The target is a PaaI family thioesterase from Sphingomonas lacunae.

Target sequence: MPPYARGLDVAIDGEMDGRAVLIMPWSKKVMGRPGFFHGGAITGLLELAGLVLLRDRLALEDPTARFKPINVTTSFMRGAVERDCRAVAQVERLGRNLANISAIAWQDSPDKPIASAQLAYRIRRGG

Starting nanobody, numbered sequentially: QVQLVESGGGLVQTGDSLRLSCAASGRSISSFISGWFRQAPGKERELVAAIIGDGGDIYYADFAKGRFTISRDNAKNMLYLRMSSLKPEDTAVYYCAAKLRSTKNIDPDSKIYWGQGTQVTVSS

All structures and binding outcomes here are computational predictions, and none has been measured.

Round 1 makes the binder replacements I52→S and I106→V in the starting design, which serves as the template, or running best. In CDR2, I52 rests against target R57; in CDR3, I106 nestles among target M1, V10, I12, L22 and L48. What does shortening both do?

Result: The variant scores far below the template, with no reliable pose. Lost hydrophobic contact is a plausible cause, at either site or both.

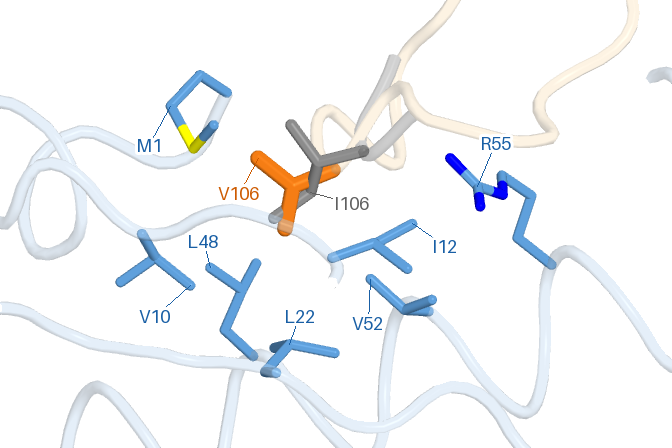
I106→V near target V10, I12 and L48, with the old side chain gray, the new one orange and target residues blue. Only one of the repeated predictions is pictured each time, with dashes for its possible hydrogen bonds; the text goes by what most predictions agree on, which may be fewer bonds.

Round 2 tries G35→E and D107→N. G35 in CDR1 grazes target L60, while D107 in CDR3 touches target M1 and forms a salt bridge with target R55. How does relocating a negative charge fare?

Result: It is predicted to be severely damaging, and the complex cannot be modelled with confidence. Asparagine gives up the salt bridge, but fitting glutamate into a glycine's space may be the greater difficulty.

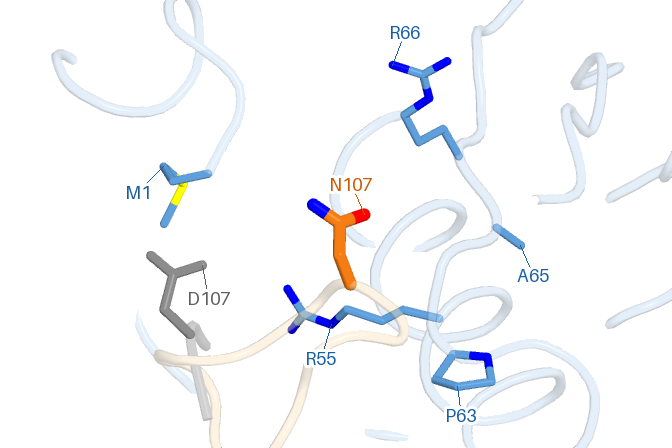
D107→N, overlaid on the template's pose, near target M1 and R55.

Round 3 pairs K99→E with T103→G in CDR3. K99 lies against target A59, and T103 against target E15 and A20. What follows from a charge reversal and a deleted side chain?

Result: The design is far inferior by the score and lacks a dependable pose. Glutamate may be unwelcome near the target's acidic D56 and E61, and glycine may loosen the loop.

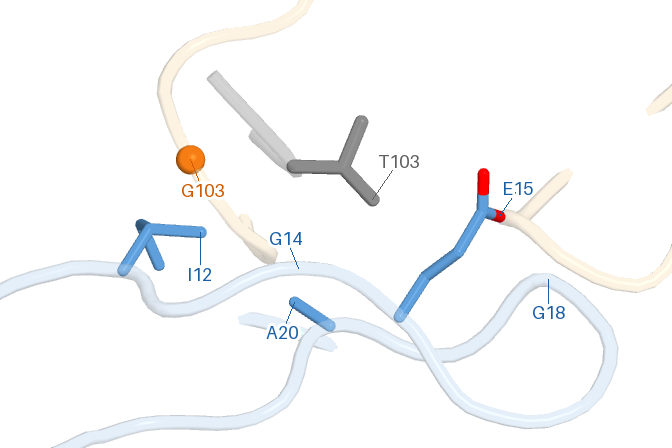
T103→G, overlaid on the template's pose, near target E15 and A20.

Round 4 combines S34→Y, at a CDR1 position that only brushes target L60, with D107→M, at the partner of target R55. Does the salt bridge matter?

Result: The pair is predicted to be tolerated, scoring about level with the template, which stays. Y34 still only brushes L60, and M107 hardly reaches M1 or R55. Binder T103 leaves target E15, while binder D54 gains a backbone hydrogen bond to it and binder Y59 meets target R57. The salt bridge appears dispensable, though these gains may offset its loss.

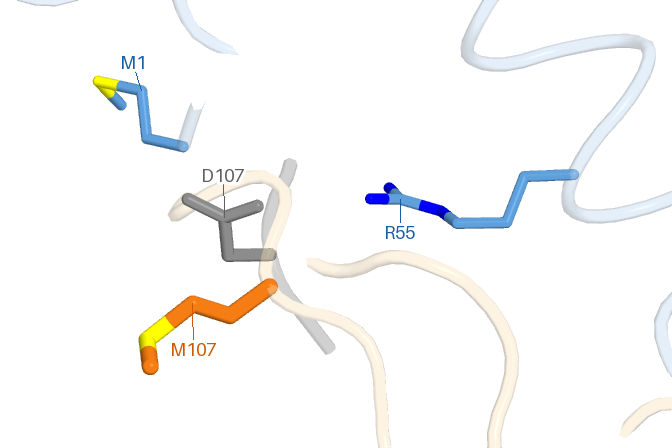
D107→M beside target M1 and R55.

Round 5 tests Y59→L and I106→F. Y59 in CDR2 leans on target E61, and I106 adds a backbone hydrogen bond with target R55 to its hydrophobic contacts. What happens when the aromatic ring changes address?

Result: The variant scores below the template. L59 only skims target R57 and E61. F106 additionally reaches target A11 and V52, but its bond to R55 disappears, as do binder S102's bond to R55 and binder T103's contact with E15. The ring may displace CDR3, although weaker packing at 59 could also be responsible.

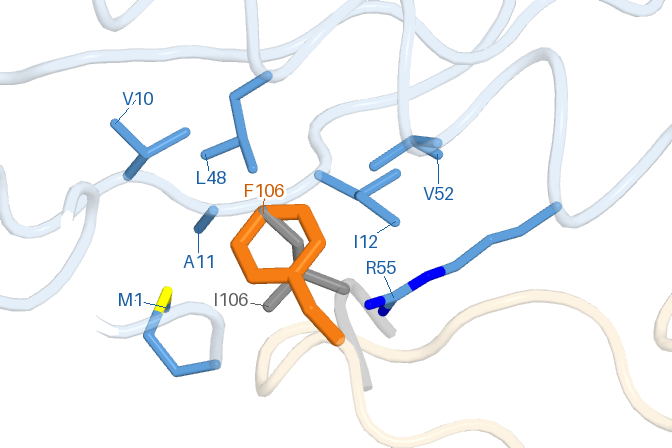
I106→F among target M1, V10, A11, I12, L48 and V52.

Round 6 introduces I52→Q and S102→F. I52 contacts target R57, and S102 in CDR3 hydrogen-bonds to R55 and D56 on the target's helix. How does this exchange of polar and nonpolar groups score?

Result: It falls far below the template, and no convincing pose emerges. Phenylalanine lacks serine's hydroxyl and may crowd the helix, while glutamine makes position 52 less hydrophobic.

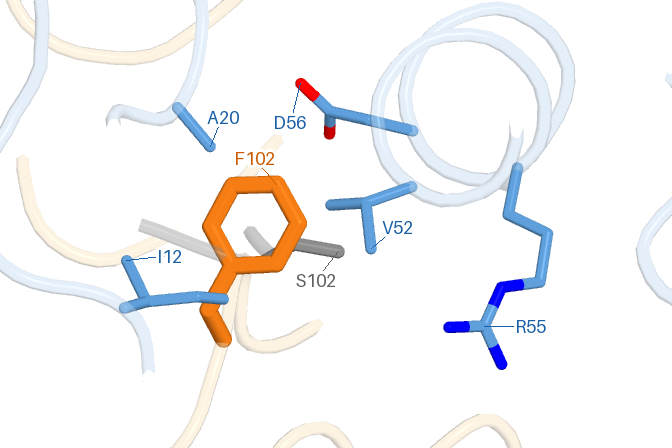
S102→F beside target R55 and D56.

Round 7 makes I33→R and Y59→K. I33 in CDR1 sits against target D56 and L60, and Y59 against target E61. What do positive charges do beside these acidic residues?

Result: They are predicted to be highly damaging, leaving the pose uncertain. Any attraction presumably fails to repay the lost packing.

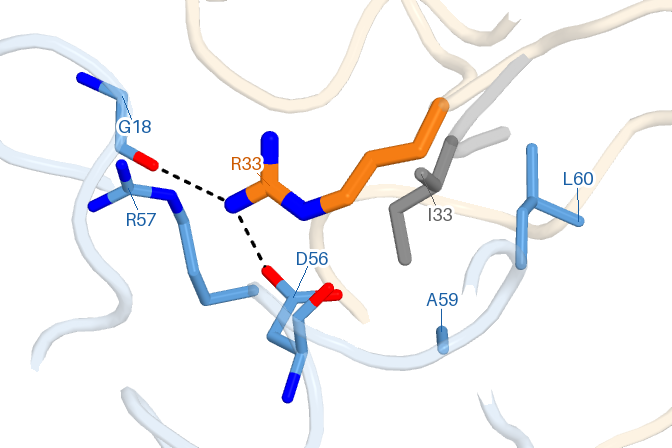
I33→R near target D56 and L60.

Round 8 applies I33→L, beside target D56 and L60, and I106→R, in the target's hydrophobic patch around I12 and L48. How does this pair compare?

Result: By the score it is greatly inferior, with no trustworthy pose. Burying arginine among nonpolar residues is the likelier problem, though the leucine is not tested alone.

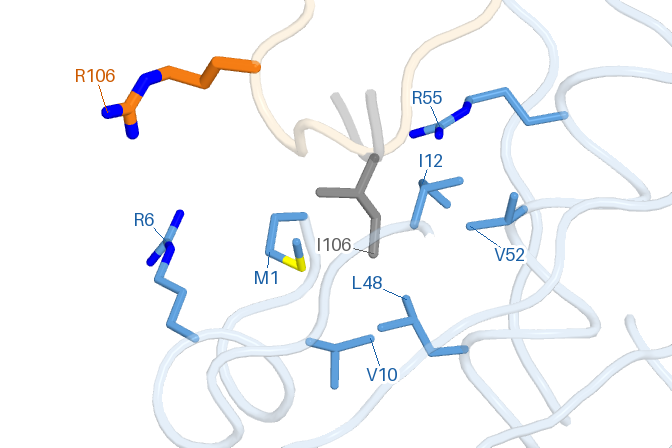
I106→R, overlaid on the template's pose, near target V10, I12 and L48.

Round 9 brings D107→T and I112→P to CDR3. D107 engages target M1 and R55, and I112 covers the target's loop residues L60 and P63. What is the effect?

Result: The design scores far lower and yields no credible pose. Since round 4 tolerates losing the aspartate, suspicion leans toward proline, which restricts the backbone.

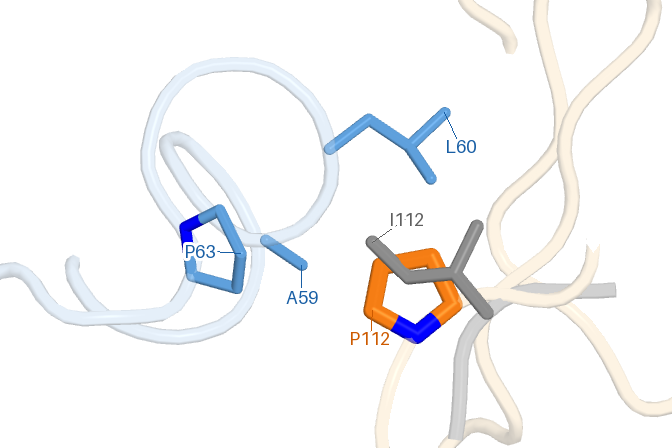
I112→P near target L60 and P63.

Round 10 joins Y59→W, next to target E61, with I112→N, next to target L60 and P63. How do a larger ring and a small amide fare?

Result: Together they are predicted to be very damaging, and the binder's placement is unresolved. Asparagine is probably a poor match for leucine and proline, and tryptophan may be too bulky.

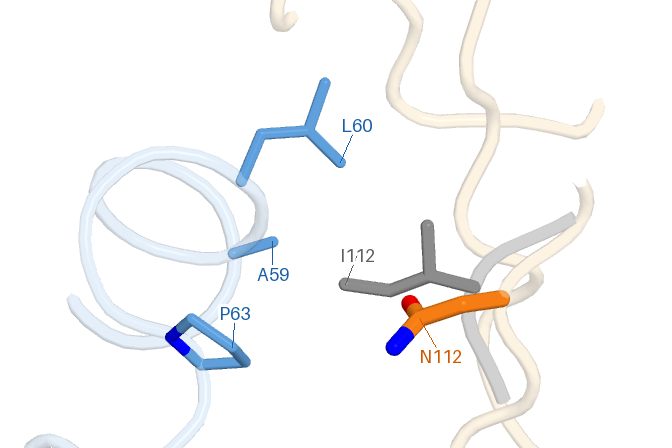
I112→N, overlaid on the template's pose, near target L60 and P63.

Round 11 makes R101→Y and N105→S in CDR3. R101 forms a salt bridge with target E15, and N105 lightly touches target I12 and R55. What comes of changing both?

Result: The variant scores above the template and replaces it. The pose shifts: Y101 lies along target R55, D56 and A59 and hydrogen-bonds to D56, while S105 makes a backbone hydrogen bond to R55. Binder F37 moves from target L60 to P63 and T64, binder I52 meets L60, and binder I33 loses D56 and L60. Closer engagement of the helix may explain the gain, which belongs to the pair.

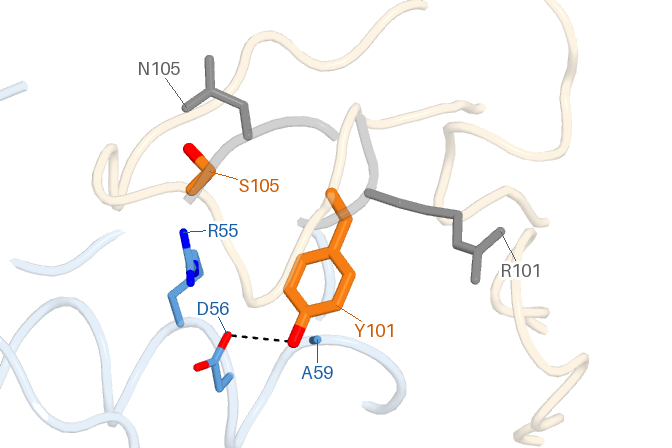
R101→Y and N105→S near target R55, D56 and A59, with the old binder overlaid on the new pose.

Round 12 tries S102→G and D109→R in CDR3. S102 now has a backbone hydrogen bond to target R55, and D109 sits at the edge of target R66. How does the template respond?

Result: The variant is far inferior by the score, without a reliable pose. The new arginine may repel R66, and glycine may make the loop too flexible.

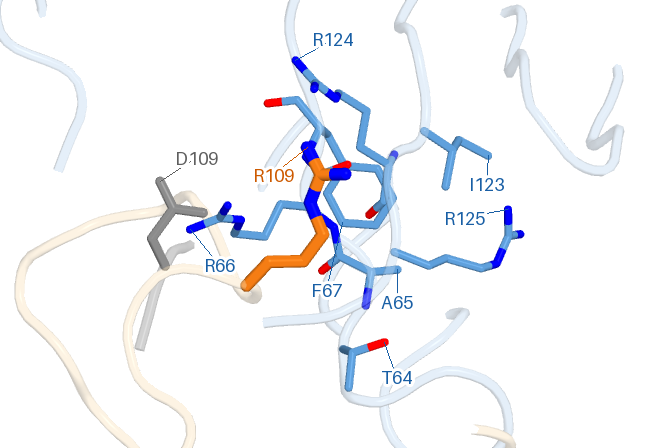
D109→R, overlaid on the template's pose, near target T64, A65 and R66.

Round 13 tests I52→L and S110→G. I52 rests on target L60, whereas S110 in CDR3 has no consistent target contact. What do these replacements do?

Result: They are predicted to be advantageous and enter the template. L52 only grazes L60 and G110 makes no lasting contact, so the contacts do not explain the improvement.

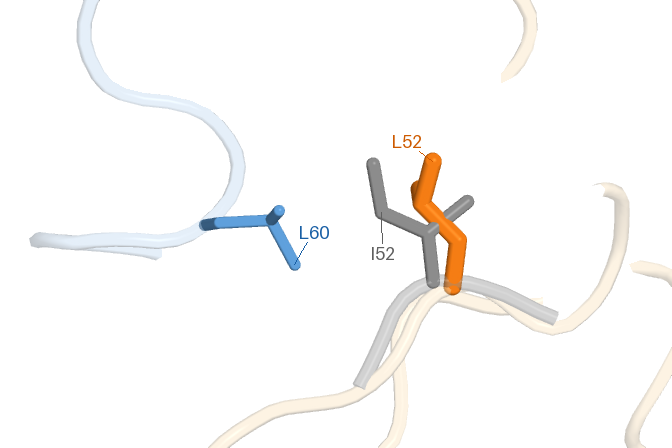
I52→L beside target L60.

Round 14 places D57→R and Y59→R in CDR2. Binder D57 just reaches target L60, and Y59 lies across target L60 and E61. What do arginines do here?

Result: The design scores below the template. Both arginines pack against L60, and R59 also touches E61, without a salt bridge. Binder I33 gains target P63, but framework L47 loses E61 and P63, which may account for the decline.

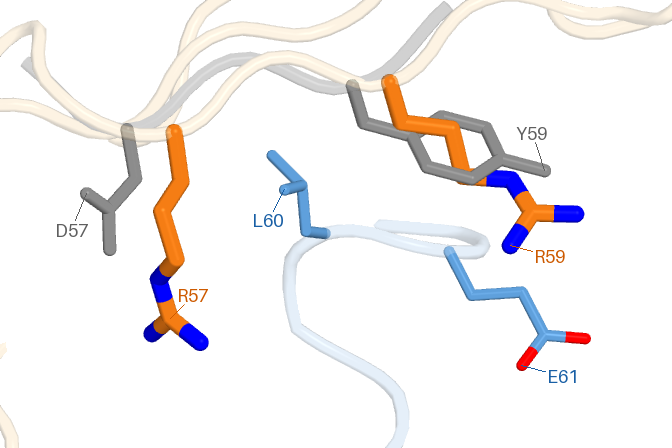
Y59→R and D57→R beside target L60 and E61.

Round 15 pairs G55→S with K99→R. Binder G55 in CDR2 has no regular target contact, while K99 touches target P63 and hydrogen-bonds to its backbone. How does this combination score?

Result: It is superior by the score and becomes the template. Binder S55 remains out of steady contact, but R99 bonds to the backbones of both P63 and A65, despite the like charge of nearby target R66. Binder I33 gains target L60 and P63, and binder D109 loses a bond to target M1's backbone. Arginine's additional hydrogen-bond donors plausibly help, though its effect is not isolated.

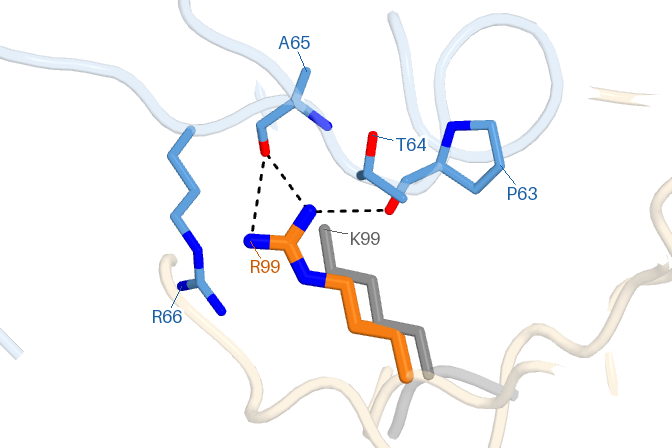
K99→R near target P63, T64, A65 and R66.

The best design overall carries I52→L, G55→S, K99→R, R101→Y, N105→S and S110→G. It scores far above the start and has a confidently predicted interface.

Final sequence: QVQLVESGGGLVQTGDSLRLSCAASGRSISSFISGWFRQAPGKERELVAAILGDSGDIYYADFAKGRFTISRDNAKNMLYLRMSSLKPEDTAVYYCAARLYSTKSIDPDGKIYWGQGTQVTVSS

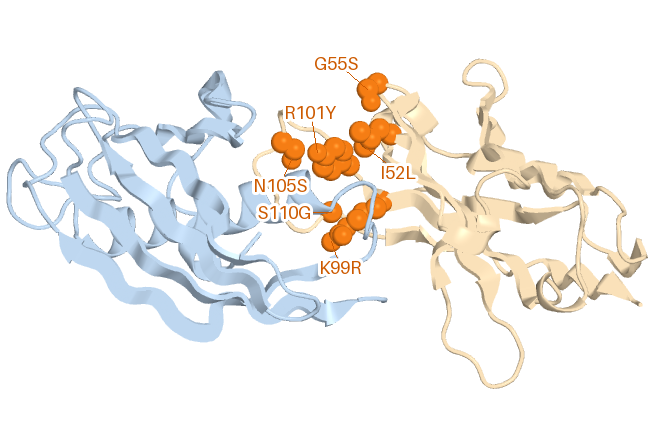
The final complex, with the target pale blue, the binder pale orange and side chains that differ from the start as orange spheres.

Every round changes two residues, so preferences at single positions are inferences. The predictions favor a medium-sized hydrophobic residue, isoleucine, at binder 106 for the target's V10, I12, L22 and L48 patch, with binder P108 alongside on target P2, L48 and L51. Against the helix bearing R55 and D56, they favor tyrosine at binder 101 and small serines at 102 and 105, supported by backbone hydrogen bonds.

The target's stretch from A59 to R66 appears to suit nonpolar and aromatic cover from binder I33, F37, L47, L52, Y59, I112 and W114, plus arginine at 99 to bond with its backbone. The starting salt bridges seem optional. The predictions argue against shrinking, enlarging or charging position 106, replacing Y59 or S102, putting polar residues at 52, placing proline or asparagine at 112, and adding positive charge merely because an acidic target residue is near.